The target is a bacterial cold-shock protein.

Target sequence: MAERETGTVKWFSNEKGYGFIVAEERDEDLFVHYSEIDADGFKSLEENDRVEFSVGHTDKGPNAQEVRVIG

Starting minibinder, the first parent: SGELDAEGREIMAEADRILDAMVEGENMEELMVDLMGLMASAFAAKGFSRQLSREAKKIDDMFDAASSREERAETKRFVRRTLRNVLAQ

Co-folded model of the target and the binder:
Amino acid sequence: MAERETGTVKWFSNEKGYGFIVAEERDEDLFVHYSEIDADGFKSLEENDRVEFSVGHTDKGPNAQEVRVIG
Amino acid sequence: SGELDAEGREIMAEADRILDAMVEGENMEELMVDLMGLMASAFAAKGFSRQLSREAKKIDDMFDAASSREERAETKRFVRRTLRNVLAQ
Repeated sequence: MAERETGTVKWFSNEKGYGFIVAEERDEDLFVHYSEIDADGFKSLEENDRVEFSVGHTDKGPNAQEVRVIG
Repeated sequence: SGELDAEGREIMAEADRILDAMVEGENMEELMVDLMGLMASAFAAKGFSRQLSREAKKIDDMFDAASSREERAETKRFVRRTLRNVLAQ
């Protein structure tokens, strides 16, 4: 079962569908692609959104997965 | 180390393939995603993850501002320098 972490959106390009969040527990910037956004409508994030997510570990480094805005 | 190890050389080779296509203006949005993922890998491998979002934003802005092949090539040179500096650590 994937652990959930919290963080803050650093920036996100709605036009290009990607951006970065900072994970509070890791103090690390994590890549986020729009396909990982868990939302009912248009998949987007805004600067300073508070999010919860799971950290994925790929051969290209960590990324944020199943990202949900919580505040 | 000031020289790239095998992993660093592989990352640079892939970056060059992505950046060459971007200079030609091919599939820019898809290739930007590929580039950002590759940057995330490089920065994580060398302990620079805290700097990633800032450098990525600068590169994103530079490609958005680039309106010619020549300007995209200038951006490519910046990205290569950035990655090489990180990977040479």

All structures and binding effects described here are computed predictions, and none has been measured.

Problem: What does the edit Asp64→Ala, in the binder's third helix, do to the design?

Solution: The variant comes out behind the parent in the prediction. Asp64 forms a salt bridge with the target's Lys16, whereas the short, uncharged alanine hardly reaches that lysine. Losing the charge pair is the likely cost.

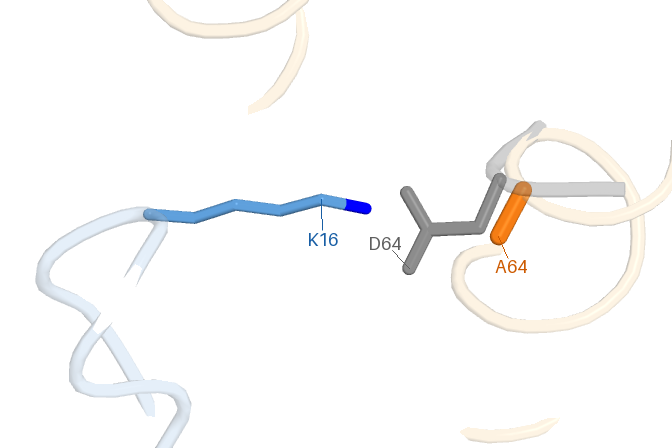
Asp64→Ala beside target Lys16, with the old side chain in gray, the new one in orange and the target in blue. These views use one predicted model apiece and draw its polar contacts as dashes; the text counts only contacts that most of the models share.

Problem: How does the binder respond to Val33→Tyr in its second helix?

Solution: The modelled interface deteriorates. Valine rests against the target's Tyr18 and His33. Tyrosine keeps His33 but trades Tyr18 for Phe31, which suggests that a compact side chain fits this aromatic patch better than another large ring does.

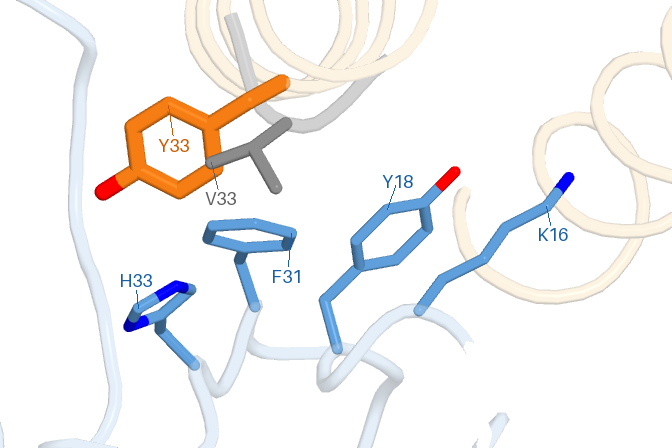
Val33→Tyr with target Lys16, Tyr18, Phe31 and His33.

Problem: What follows from Ala56→Gln in the binder's third helix?

Solution: This edit is predicted to be severely damaging. In the parent, alanine's methyl group lies against the target's Phe20; with glutamine, the binder cannot be placed reliably on the target. There is probably too little room over that ring for a longer, polar side chain.

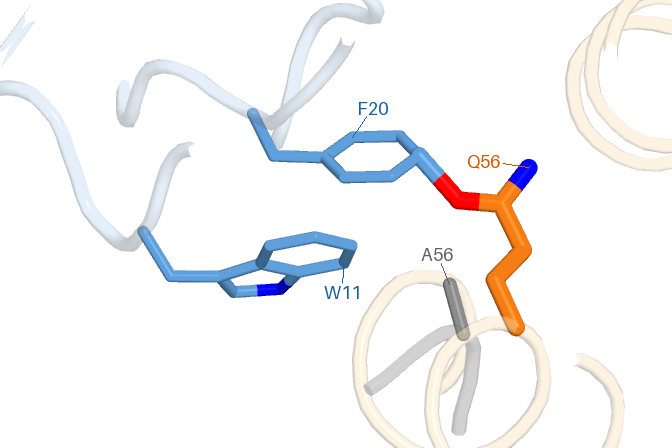
Ala56→Gln with target Trp11 and Phe20.

Problem: One helical turn away, what is the effect of Leu52→Lys?

Solution: The variant falls far behind the parent in the prediction. Leu52 also leans on the target's Phe20, a natural hydrophobic pairing. The lysine variant has no trustworthy bound arrangement to inspect, but burying a charge against a nonpolar ring is a plausible penalty.

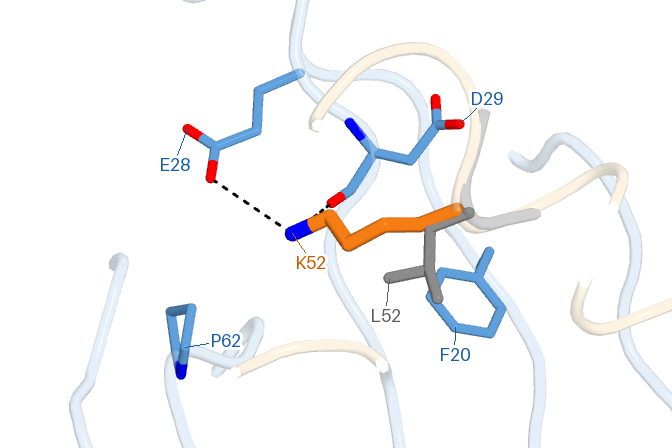
Leu52→Lys with target Phe20, Glu28, Asp29 and Pro62.

Problem: What happens when Val33→Glu and Ala44→Lys in the second helix join Lys57→Ile and Asp60→Ser in the third?

Solution: Together they are predicted to be strongly deleterious. Some contacts are new: Glu33 hydrogen-bonds to target His33, and Lys44 forms a salt bridge with target Glu28, though it also approaches the like-charged Arg26. Ile57 stays on target Trp11. Ser60 keeps the hydrogen bond to target Tyr18 but gives up Trp11 and the salt bridge with Lys16.

Elsewhere, binder Met36 leaves target Phe20, and binder Ser53 loses its backbone hydrogen bond to Trp11. The losses seem to outweigh the gains, although no single edit can be blamed.

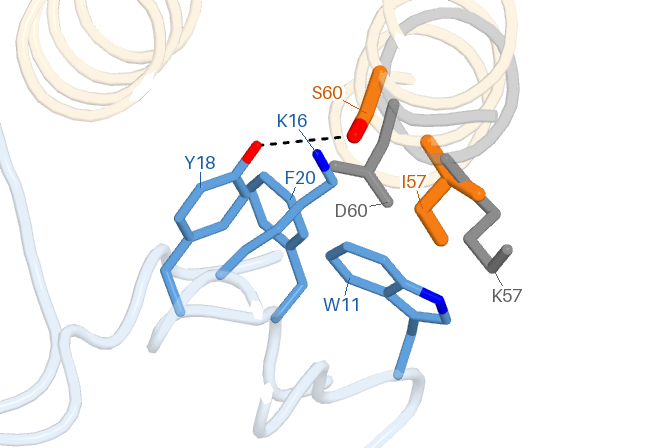
Asp60→Ser and Lys57→Ile with target Trp11, Lys16, Tyr18 and Phe20.

Problem: How does a binder carrying Val33→Ile, Lys57→Phe, Asp60→Arg and Asp64→Asn compare with the parent?

Solution: It comes out far behind, and the prediction settles on no dependable complex. The parent's Asp60 and Asp64 both pair with the target's Lys16. This variant removes those negative charges and puts a positive one nearby, so repulsion may contribute, but the edits at positions 33 and 57 could matter too.

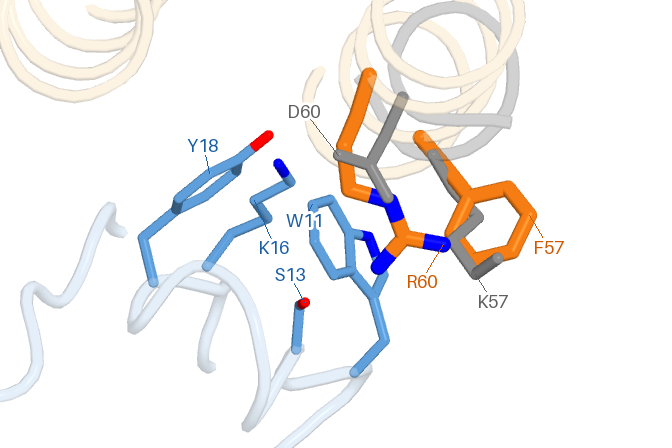
Asp60→Arg and Lys57→Phe with target Trp11, Ser13, Lys16 and Tyr18.

Problem: What about combining Val33→Met in the second helix with Ser49→Lys, Lys57→Ile and Asp60→Trp in the third?

Solution: The combination is predicted to be highly damaging. In the parent, Ser49 sits against the target's Glu28 and shares a backbone-to-backbone hydrogen bond with its Asp29, while the other edited positions cover Trp11, Lys16, Tyr18 and His33. Much of the binding face changes at once, and the variant's placement is too uncertain to show which change matters.

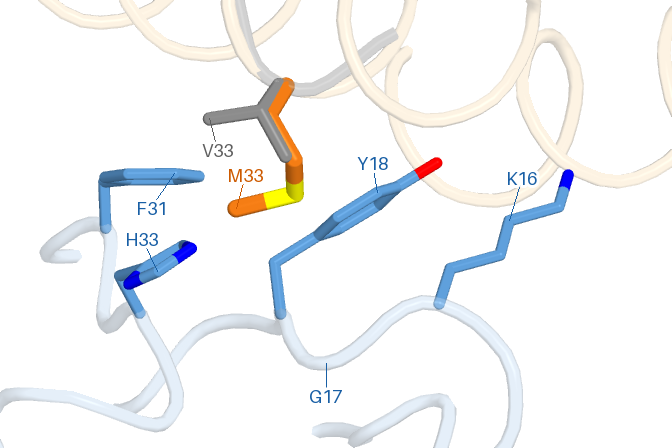
Val33→Met, with the variant overlaid on the parent's pose, near target Lys16, Gly17, Tyr18, Phe31 and His33.

Problem: Where does Ser53→Gln, in the third helix, leave the design?

Solution: Behind the parent, according to the prediction. Serine nestles among the target's Lys10, Phe20 and Asp29, and its hydroxyl hydrogen-bonds to that aspartate. Glutamine preserves the backbone hydrogen bonds but turns its side-chain bond to target Trp11, while binder Val33 loses touch with target Tyr18. The extra bulk may nudge the binder out of its seat.

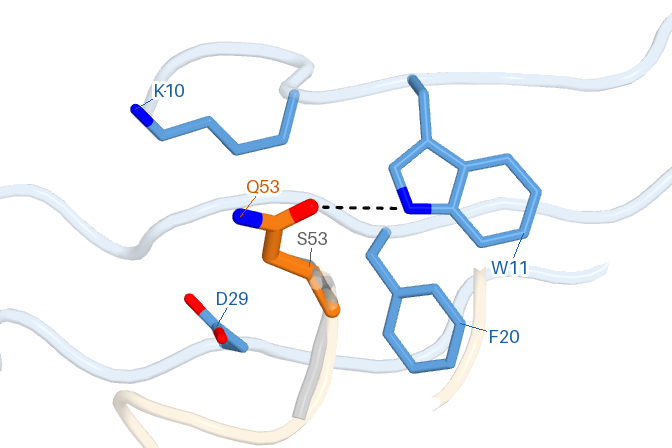
Ser53→Gln with target Lys10, Trp11, Phe20 and Asp29.

Problem: What does the binder edit Asp60→Trp do on its own?

Solution: The modelled interface deteriorates sharply, and no well-defined complex remains. Aspartate here touches the target's Trp11, pairs with Lys16 and hydrogen-bonds to Tyr18. A bulky, neutral indole cannot supply the salt bridge and may crowd the site. Aromatic neighbours on a target do not necessarily call for an aromatic partner.

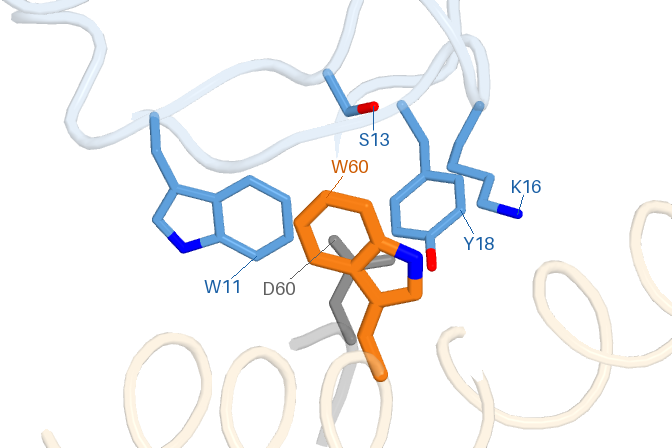
Asp60→Trp with target Trp11, Ser13, Lys16 and Tyr18.

Problem: How does Ala56→Gly in the third helix fare?

Solution: It is predicted to be neutral, and the parent is retained. Without the methyl group that rests on target Phe20, glycine only grazes that ring and Trp11, while binder Leu52 picks up contact with target Asp29. Set beside the glutamine result, this suggests that being small matters more here than the methyl contact itself.

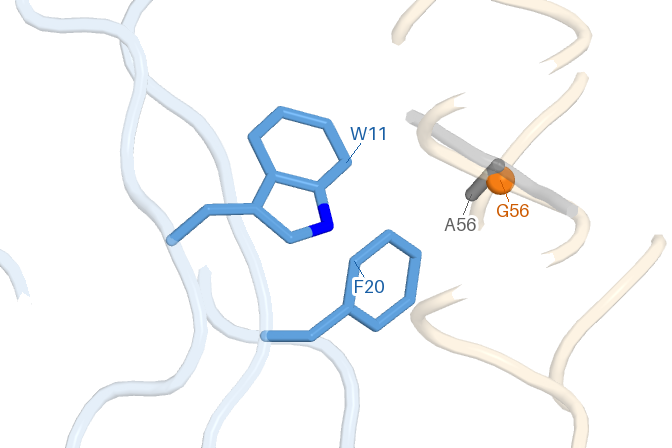
Ala56→Gly with target Trp11 and Phe20.

Problem: What is the consequence of Lys57→Val, at the next position along the binder?

Solution: The edit is predicted to be strongly deleterious. Both side chains touch the target's Trp11, but with valine, binder Met36 parts from target Phe20. Binder Ser53 also loses its backbone hydrogen bond to Trp11, while gaining a bond to target Lys10. Lysine's long, flexible chain may lie across the indole in a way that a short, branched one cannot copy without disturbing its neighbours.

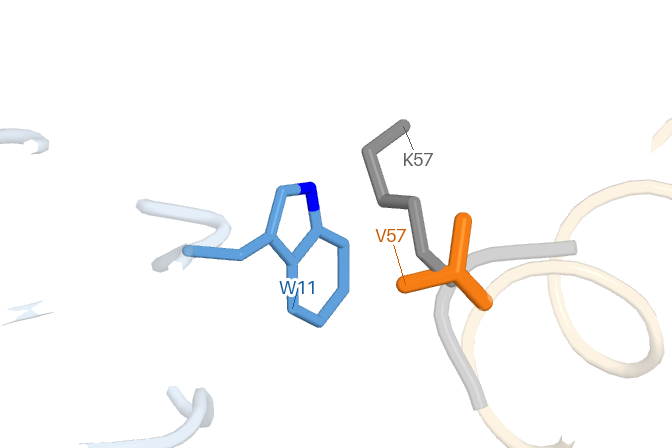
Lys57→Val with target Trp11.

Problem: And what does Lys57→Tyr do at the same position?

Solution: This variant comes out behind in the prediction. Tyrosine meets the target's Trp11 just as lysine does, so the contacts do not explain the difference. A rigid ring may simply adapt less well than a flexible chain.

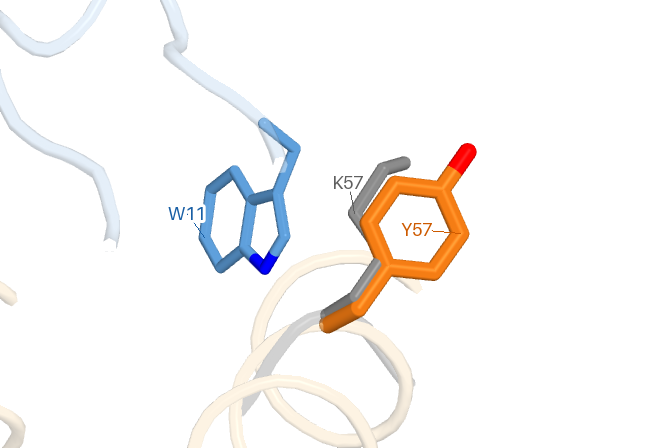
Lys57→Tyr with target Trp11.

Problem: How does Ser41→Asp, in the binder's second helix, affect the design?

Solution: It is predicted to be deleterious. Serine only brushes Lys60 and Gly61 in a target loop. Aspartate settles against Gly61, and binder Leu52 gains contact with target Asp29, but no salt bridge to the loop's lysine appears. One possible cost is bringing a carboxylate to the interface without a partner.

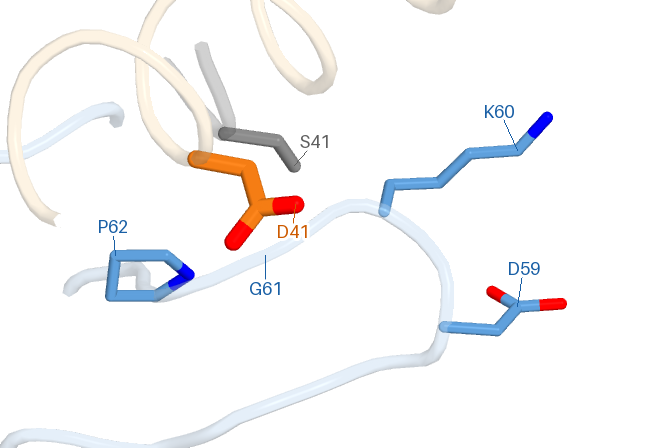
Ser41→Asp with target Asp59, Lys60, Gly61 and Pro62.

Problem: What comes of Glu29→Asn, earlier in the same binder helix?

Solution: The modelled interface improves, and this variant becomes the parent. Glutamate makes only glancing contact with the target's Glu15 and Lys16. Asparagine rests against Lys16, binder Met32 joins it there, and binder Leu52 reaches target Asp29. Removing a negative charge near Glu15 plausibly lets this part of the helix sit closer to the target loop.

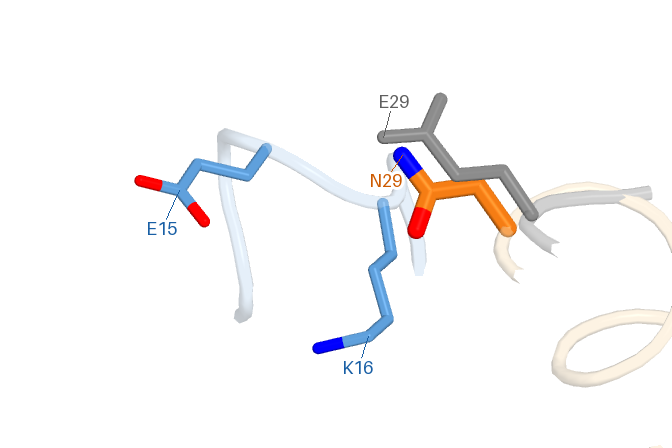
Glu29→Asn with target Glu15 and Lys16.

Problem: With Asn29 in place, what does Met36→Ala do in the second helix?

Solution: The edit is predicted to be advantageous and is carried forward. Alanine touches the target's Tyr18 and Phe31, as methionine does in the parent, with much less bulk. Binder Val33 shifts from target His33 to Lys16, and binder Asp60 loses its contact with target Trp11. A small side chain may let the helix lie more comfortably on the aromatic surface.

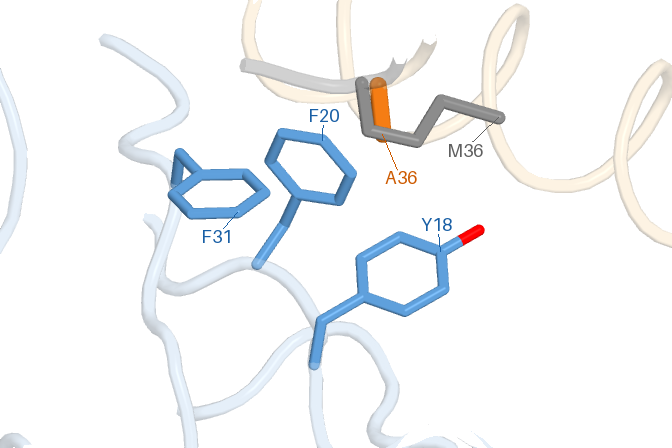
Met36→Ala with target Tyr18, Phe20 and Phe31.

Problem: How does this parent respond to Ser53→Lys in the third helix?

Solution: The variant lands far behind in the prediction. Lysine adds contact with the target's Trp11 but loses the backbone hydrogen bond to it, along with serine's side-chain bond to target Asp29. Binder Leu52 also loses a backbone hydrogen bond to that aspartate, and no salt bridge compensates. As with glutamine, a long side chain seems to disrupt a close fit.

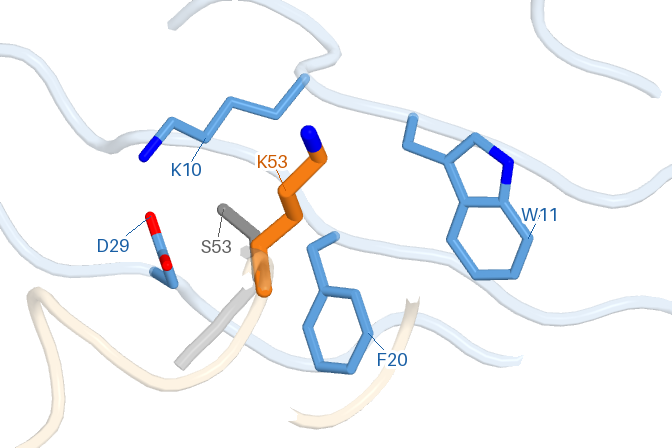
Ser53→Lys with target Lys10, Trp11, Phe20 and Asp29.

Problem: What difference does Lys57→Arg make to the binder?

Solution: It is predicted to be tolerated, with essentially no change, so the parent keeps lysine. Arginine lies against the target's Trp11 too. Unlike valine and tyrosine, lysine and arginine are long, flexible and positively charged, features that probably suit an electron-rich indole ring.

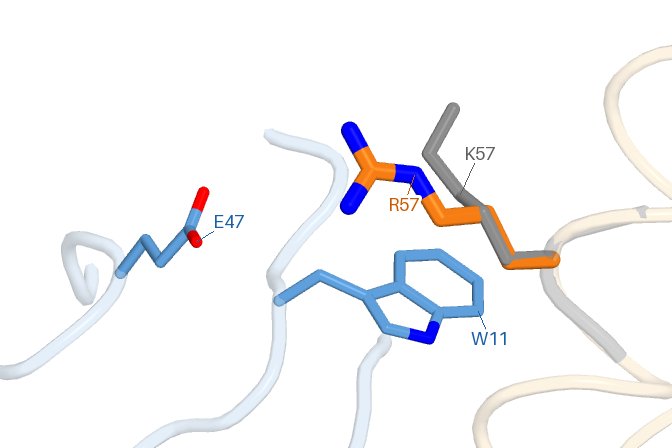
Lys57→Arg with target Trp11 and Glu47.

Problem: What results from Ala13→Glu in the first helix, Gly37→Ala and Ser41→Arg in the second, and Ser53→Ala in the third?

Solution: The set is predicted to be beneficial, and all four edits are kept. Ala37 rests on the target's Phe31, which glycine scarcely reaches. Arg41 gives up serine's hydrogen bond to the backbone of target Lys60 but lies along both Lys60 and Gly61. Ala53 loses the hydroxyl bond to target Asp29 while preserving the packing and the backbone hydrogen bonds.

Binder position 13 has no consistent target contact before or after. Better packing and alanine's preference for helices may both help, but no variant separates the contributions of these edits.

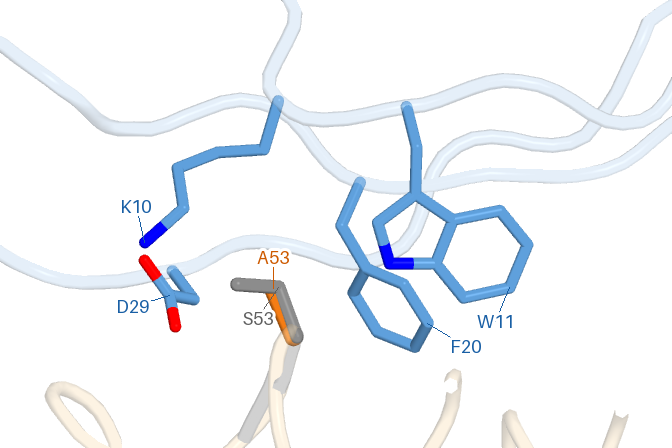
Ser53→Ala with target Lys10, Trp11, Phe20 and Asp29.

That variant is the best design overall, carrying Ala13→Glu, Glu29→Asn, Met36→Ala, Gly37→Ala, Ser41→Arg and Ser53→Ala. It comes out far ahead of the starting design in the prediction, and its interface is modelled with confidence.

Final sequence: SGELDAEGREIMEEADRILDAMVEGENMNELMVDLAALMARAFAAKGFSRQLAREAKKIDDMFDAASSREERAETKRFVRRTLRNVLAQ

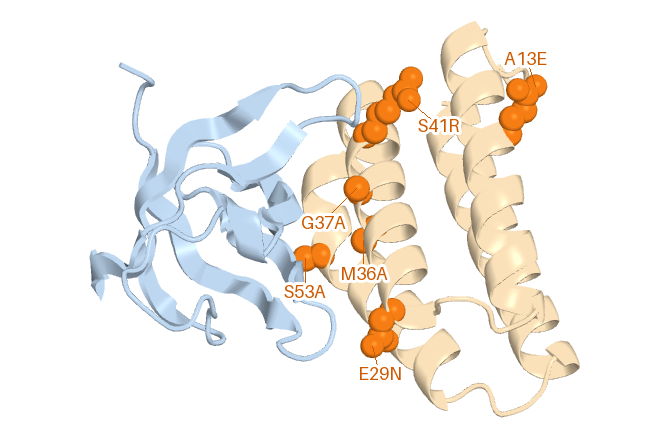
The whole final complex, with the target in pale blue, the binder in pale orange and the side chains that differ from the start as orange spheres.

What this target appears to want is a close fit over the aromatic residues of its strands. The predictions favor compact nonpolar side chains facing its Tyr18, Phe20 and Phe31: the binder's Val33, Ala36, Ala37 and Ala56, flanked by Met32 and Leu52. Binder position 53 does best when small, with its backbone hydrogen-bonded to target Trp11 and Asp29, while position 57 favors lysine or arginine against Trp11.

Around that centre, the favored design pairs its Asp60 and Asp64 with target Lys16, and its Arg50 with target Asp27. The binder's neutral Asn29 hydrogen-bonds to target Glu15, and its Ser49 joins backbone to backbone with target Asp29. Binder Arg41 and Ala44 cover the target's stretch from Lys60 to Pro62.

The predictions argue against long side chains at binder positions 53 and 56, lysine at 52, tyrosine at 33, valine or tyrosine at 57, and acidic residues at 29 or 41. They also disfavor giving up the aspartates that face the target's Lys16.